Editing a nanobody against a bacterial PadR domain

A surface that mixes aromatic rings, charged side chains and a glycine-rich loop poses several chemical problems at once. Rings offer area to bury, charges are costly to strip of water without a partner, and glycines present little but backbone. The site considered here, on the bacterial transcription regulator PadR N-terminal domain-containing protein, has all three.

Target sequence: MVNKISSDLLRGHTDTIILKLLQSGDKYGYEISKLIHANSGGEYELKEATMYSSLKRLEHDGNITSYWGDETQGGRRKYYKVTARGRETYELNKENWESAKRILDHLL

Starting nanobody: DVQLVESGGGLVQPGGSLRLSCAASGRTDSILVMGWFRQAPGKEREFIGAINVFIGETYYAVSEKGRFTISRDNSKNTLYLQMNSLRPEDTAVYYCAAIDDDLFNDNPSDYDYWGQGTLVTVSS

Backbone model:
Amino acid sequence: MVNKISSDLLRGHTDTIILKLLQSGDKYGYEISKLIHANSGGEYELKEATMYSSLKRLEHDGNITSYWGDETQGGRRKYYKVTARGRETYELNKENWESAKRILDHLL
Amino acid sequence: DVQLVESGGGLVQPGGSLRLSCAASGRTDSILVMGWFRQAPGKEREFIGAINVFIGETYYAVSEKGRFTISRDNSKNTLYLQMNSLRPEDTAVYYCAAIDDDLFNDNPSDYDYWGQGTLVTVSS
């Protein structure tokens, strides 16, 4: 049985996780959800609604952009790309996480 | 699993309008794209258009001429097809389809979930 962490515990970090993934290249939404599951060792499943809510917020705030990929075989996908601002947001969020981890290690 | 149920079909006169609904139930939180297809007697299933259910962007068949509009009510897990200026050639069974991939695809074989269809007859 795979132990699952509460999605509420990780919810505050969804934006940062997505920004990290996009640093290795542009990705579409289904790809992002599968990578999160795989990279967590199968222990975290990001719900699609939560992922798209995060993507919408990240784009509204200028941290990512989106574009339509190639239309081969009659289909197409929407790709997401991190911006320079998004990279800065990621670095700040990562720094804040390291601080939070240190604080919680002392308090818990 | 996912269940799709179309409704709103019926008999309508040429030039008329009709709105089809597709209610989704079951494990719908993984569904990313929903689409409409139709099949006239003796013909292959024809793609009409699709929508990403979370971002609301739509993609219509190249042959679509703007008489049909796809929309969704997120609070009801319901997909709509508004059909205007109907013609006898629009007579067909209309199908709702869904997939847990964010690919806007016009190929019926790529959709995993299908409704049973609702008949639209356009006739005087």

All structures and outcomes here are computed, with a structure prediction model's assessment of the interface, rather than an assay, deciding each verdict. Each variant is compared with the parent, the best design so far. Residues are numbered sequentially along each chain, not by an antibody scheme.

At the start, the binder's CDR1 touches target Y30 and E48. CDR2 spans the target's helical residues E48, A49 and Y52 and its strand residues W68 and K78, while CDR3 meets target G29, Y30 and the loop around R76 and R77.

The first edit, E57->D in CDR2, is predicted to be beneficial. The glutamate rests against target W68, hydrogen-bonds to it and forms a salt bridge with target K78. Aspartate gives up the hydrogen bond but keeps the other contacts, perhaps holding the charge pair with less loss of flexibility because it is shorter. This variant becomes the parent.

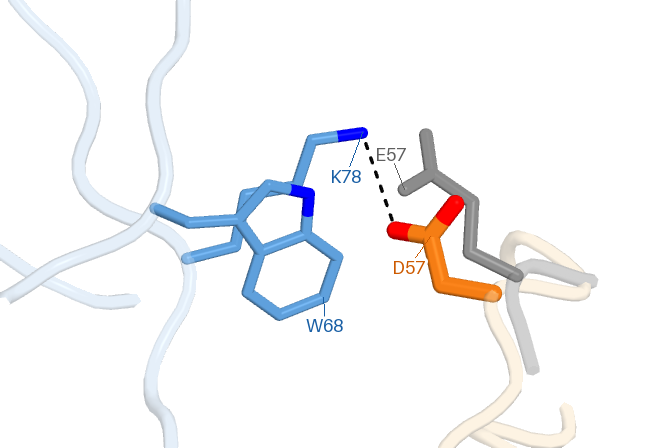
E57->D beside target W68 and K78, with the old side chain gray, the new one orange and target residues blue. Throughout, dashed lines are the polar contacts of just the one model drawn; only those that persist from model to model count as bonds in the text.

F54->Y + D101->G brings a large predicted loss. In the parent, binder F54 lies against target E48, A49 and Y52, while binder D101 touches target Y30 and pairs with target R77. The model cannot place this variant reliably. An added hydroxyl on the ring, a missing carboxylate or both could be responsible, and neither edit is kept.

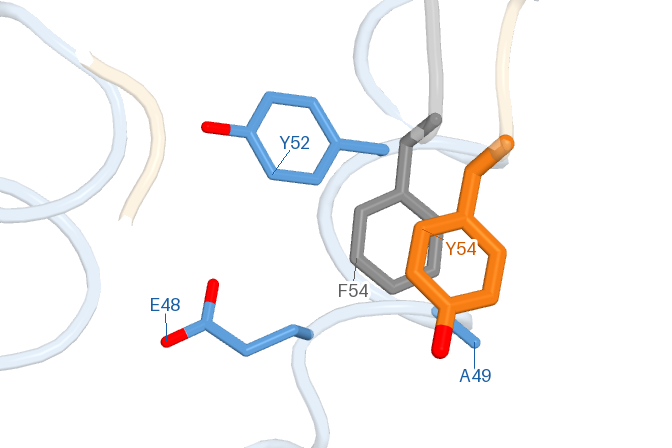
F54->Y with target E48, A49 and Y52.

With D102->Y in CDR3, the binder is far less likely to bind, by the model. The aspartate hydrogen-bonds to the backbone of target G29 and Y30 and to target Y52, and forms a salt bridge with target R77. No dependable pose emerges for tyrosine, whose bulky, neutral ring probably cannot reproduce that compact polar network.

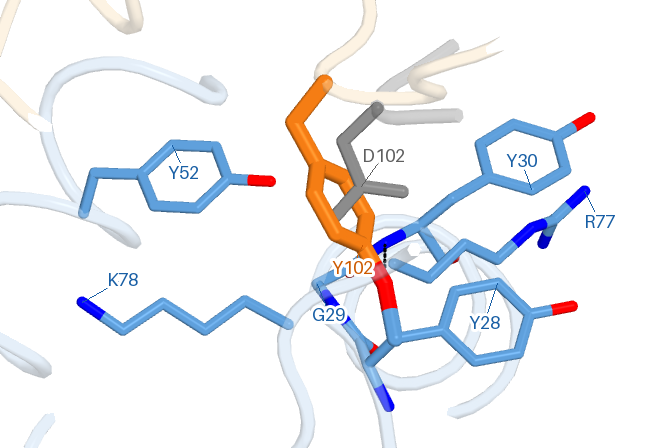
D102->Y among target Y28, G29, Y30, Y52, R77 and K78.

L103->D is predicted to be neutral. Leucine lies along target G75, R76 and R77; aspartate still touches G75 and R77 and hydrogen-bonds to the backbone of R76. A polar contact seems to make up for the lost nonpolar surface, but with no advantage the parent keeps leucine.

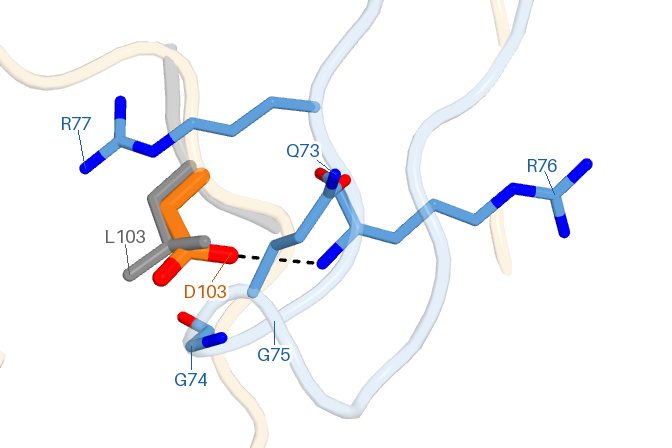
L103->D along the target loop from Q73 to R77.

Back in CDR2, D57->Y makes the modelled interface deteriorate sharply. The parent's aspartate sits against target W68 and pairs with target K78. Tyrosine could in principle stack on tryptophan, but it cannot form the salt bridge, and the model finds no convincing arrangement for the complex.

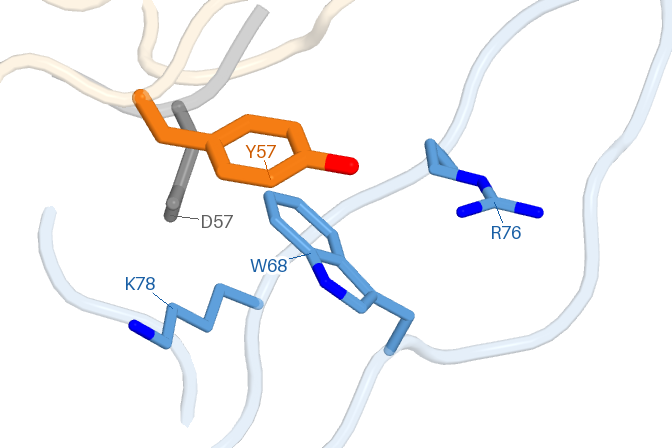
D57->Y near target W68, R76 and K78.

D57->L is predicted to be very harmful. Its pose is also uncertain, so no new contacts can be described. Leucine is much closer to aspartate in shape than tyrosine is, which suggests that the shared problem is the loss of negative charge beside target K78. Binder D57 stays.

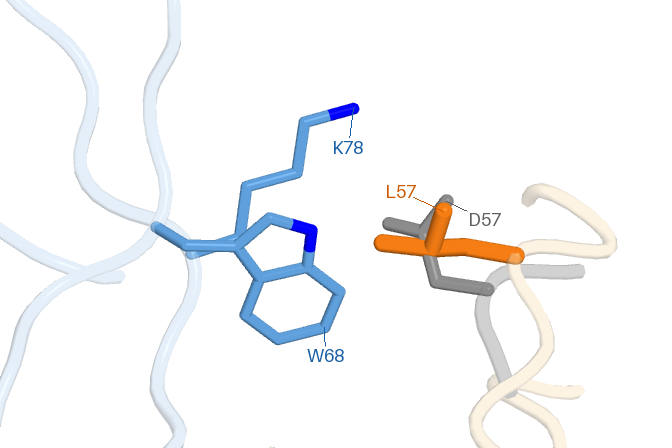
D57->L beside target W68 and K78.

The charge reversal D100->K in CDR3 gives a predicted gain and is carried forward. Both side chains only graze target Y30, so direct contacts do not explain the result.

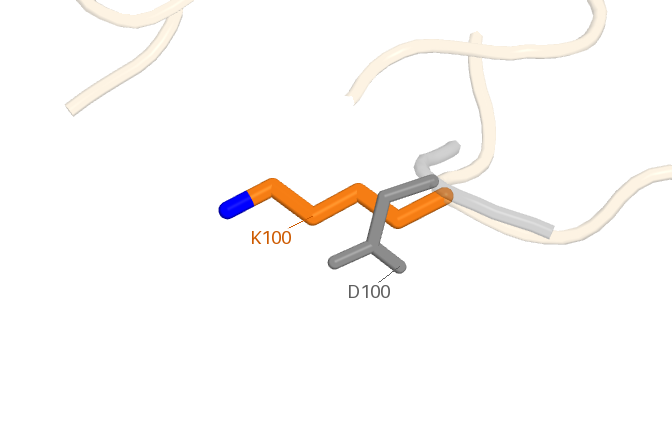
D100->K, with no target residue close enough to be drawn.

L103->Q is predicted to be harmless, though no better than the parent. Glutamine trades leucine's spread across target G75, R76 and R77 for packing and a hydrogen bond with R77 alone. The exchange appears to be an even one, and leucine remains.

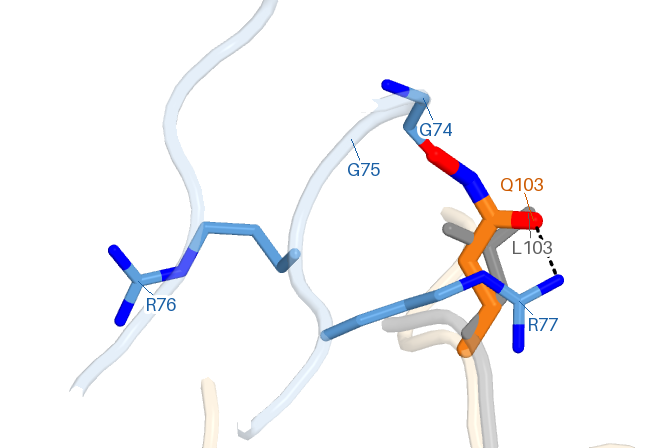
L103->Q with target G74, G75, R76 and R77.

With N105->S, the modelled interface improves. Asparagine brushes target G74, and serine is just as lightly in touch with target G75. A smaller side chain might suit the local shape of CDR3, but the contacts offer no clear reason. Serine joins the parent.

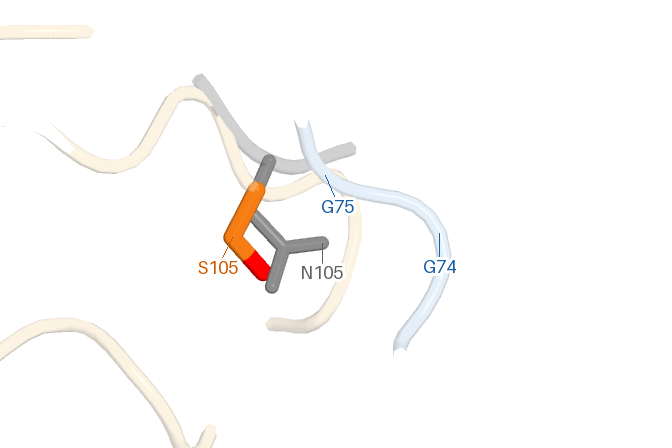
N105->S near target G74 and G75.

F104->L + D106->Q is predicted to be helpful, and both edits pass into the parent. Like phenylalanine, binder L104 nestles against target W68 and R76 and shares a backbone-to-backbone hydrogen bond with R76. Binder Q106 keeps the aspartate's contact with target G74 and adds a hydrogen bond between their backbones.

Contacts appear elsewhere too: the backbone of binder T58 hydrogen-bonds to target R76, binder Y59 reaches target G75, and binder N107 hydrogen-bonds to the backbone of target Q73. The binder seems to settle more closely along the target's loop, although neither edit can be credited separately.

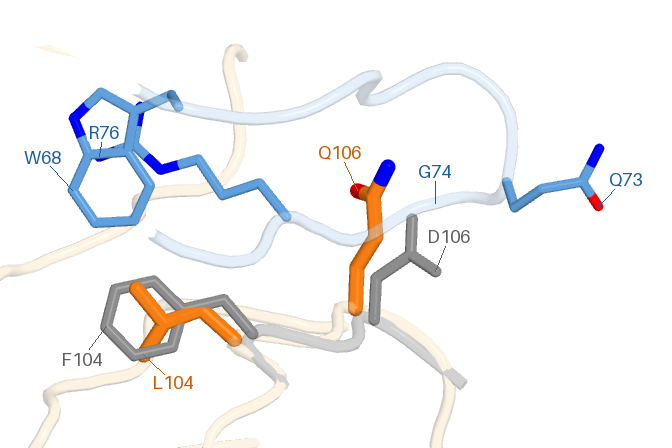
F104->L + D106->Q with target W68, Q73, G74 and R76.

On its own, D101->G is predicted to be strongly deleterious. Glycine loses the salt bridge with target R77 and scarcely reaches target Y30, while neighboring binder D102 no longer packs against target G29. Lost charge and a looser backbone may both contribute, and the edit is dropped. It could account for the earlier loss when paired with F54->Y, but that does not show the tyrosine to be harmless.

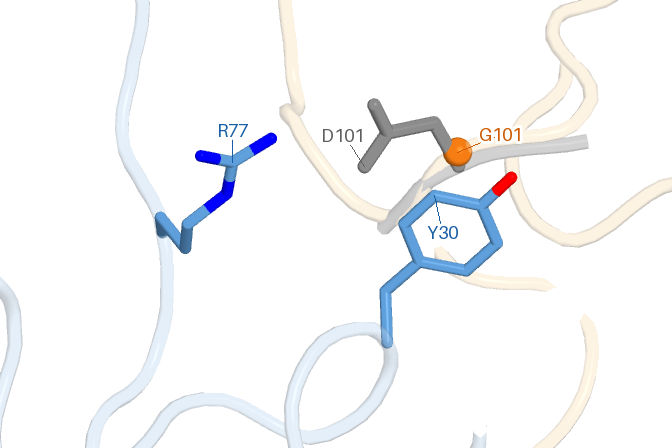
D101->G beside target Y30 and R77.

D102->E produces a large predicted loss. Glutamate retains the hydrogen bonds to target Y52 and the backbone of target G29 and Y30, but its packing shifts from Y30 to Y52 and the salt bridge with target R77 disappears. One extra methylene apparently prevents the carboxylate from serving all its partners at once. Matching charge is not enough here, and aspartate stays.

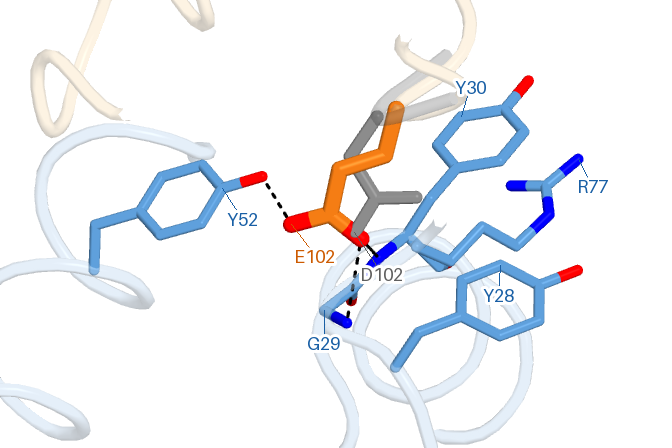
D102->E among target Y28, G29, Y30, Y52 and R77.

The L104->T variant is less likely to bind, by the model, and is set aside. Threonine preserves the backbone pairing with target R76 and adds a hydrogen bond to that residue's backbone, yet it stops packing against target W68 and R76. Binder N52 also loses its hydrogen bond to target Y52. Since phenylalanine and leucine both supply that packing, nonpolar bulk probably matters more here than an extra polar contact.

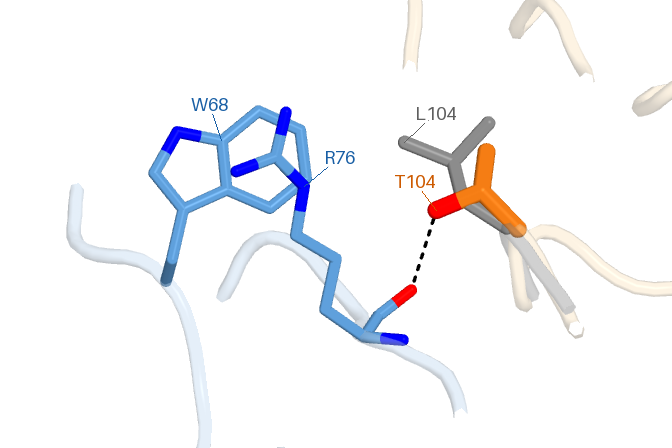
L104->T with target W68 and R76.

L103->I leaves the modelled interface about as good as before. Isoleucine touches target G75 and R77 but not R76, a contact that seems dispensable for this side chain. The parent is unchanged.

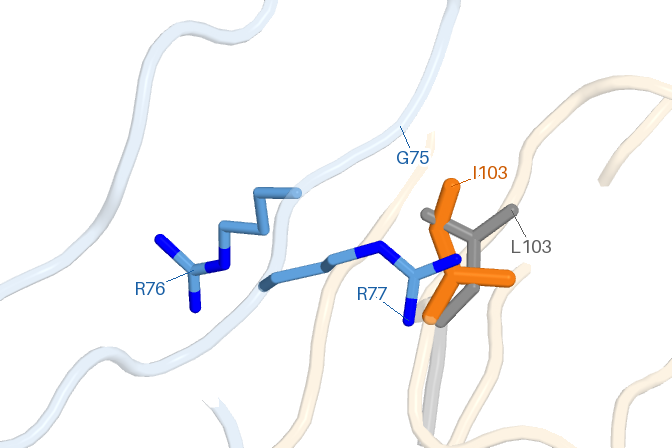
L103->I along target G75, R76 and R77.

R27->D + D101->E is predicted to be neutral and is not adopted. Binder position 27, in CDR1, has no lasting contact with the target in either form. Binder E101 keeps the packing against target Y30 and the salt bridge with target R77. Nearby, binder L32 shifts from target Y30 to Y52, and binder D102 picks up target Y28. Position 101 appears to accept a longer acid more readily than position 102, with the caution that paired edits can mask each other.

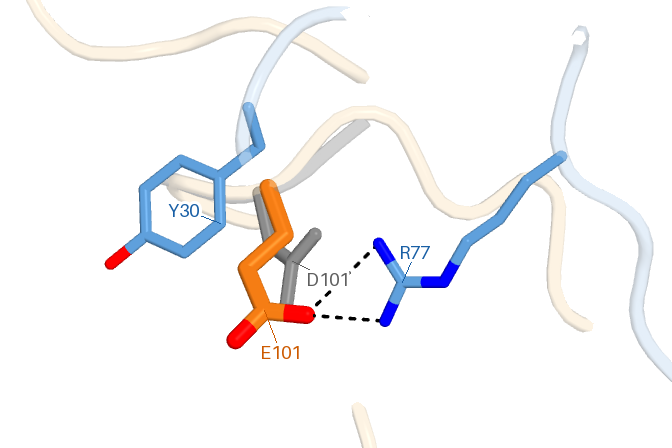
D101->E beside target Y30 and R77.

S30->H in CDR1 yields neither a predicted gain nor a loss. Serine makes only glancing contact with target E48, whereas histidine hydrogen-bonds to target E45. A bond at the edge of an interface competes with water, which may be why this one adds so little. Serine is retained.

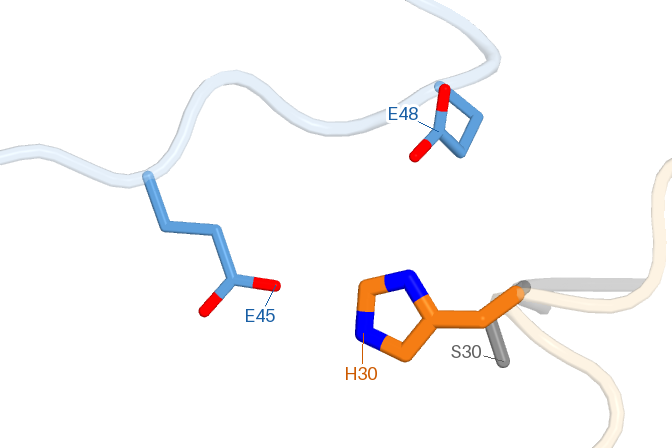
S30->H near target E45 and E48.

K100->A is predicted to be harmless, and the parent keeps lysine. Alanine, like lysine, only skims target Y30. Because a small neutral residue does about as well, the earlier gain from D100->K probably reflects removal of the aspartate more than addition of a positive charge.

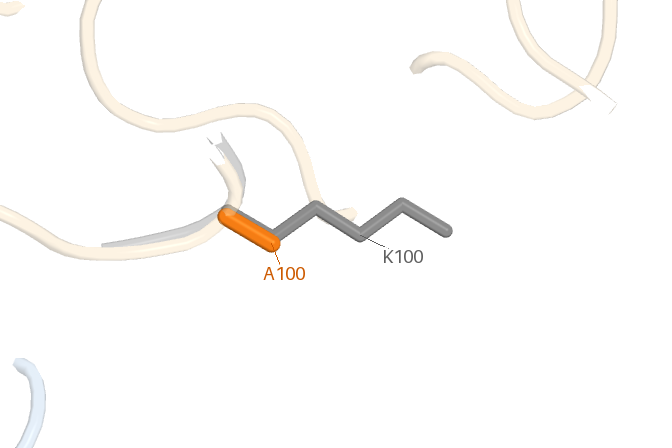
K100->A, with no target residue near enough to be shown.

With D101->P, the modelled interface deteriorates greatly, and the edit is rejected. Proline still lies against target Y30 but has no charge to pair with target R77. It may also distort the loop, but the simplest reading across aspartate, glutamate, glycine and proline is that this position needs its salt bridge.

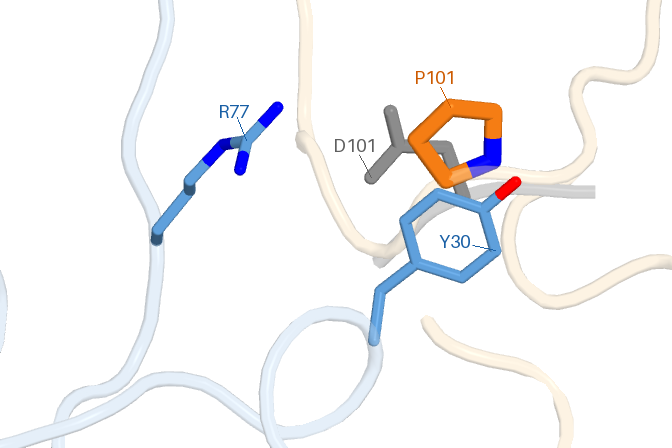
D101->P with target Y30 and R77.

The best design overall carries E57->D + D100->K + F104->L + N105->S + D106->Q. By the model, it is far more likely to bind than the starting nanobody, and its interface is predicted with confidence.

Final nanobody: DVQLVESGGGLVQPGGSLRLSCAASGRTDSILVMGWFRQAPGKEREFIGAINVFIGDTYYAVSEKGRFTISRDNSKNTLYLQMNSLRPEDTAVYYCAAIKDDLLSQNPSDYDYWGQGTLVTVSS

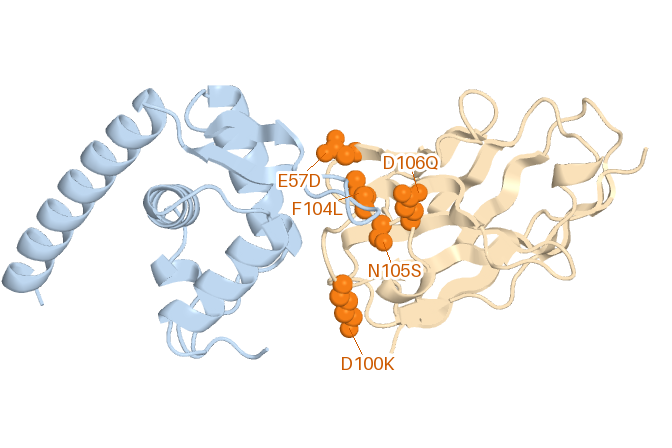
The whole final complex, with the target pale blue, the binder pale orange and the side chains that differ from the start as orange spheres.

Against this target, the predictions favor well-placed acids at binder positions 57, 101 and 102. Position 57 faces target K78 and does better with aspartate than glutamate. Position 101 seems to take either acid to pair with target R77. Position 102 favors aspartate specifically, linking target R77 and Y52 with the backbone of G29 and Y30.

Around these charges, the predictions favor a sizeable nonpolar side chain at binder position 104, against target W68 and R76, and backbone pairing of binder positions 104 and 106 with the target's loop. Binder L32, F54 and I55 cover the helical part of the site, though none is tested alone. Binder position 105 does better with serine than asparagine, and position 100 with lysine or alanine than aspartate, while positions 30 and 103 tolerate the changes tried. The edits to avoid, by the model, are those that remove any of the three key acids, lengthen the one at 102, or exchange the packing at 104 for a small polar side chain.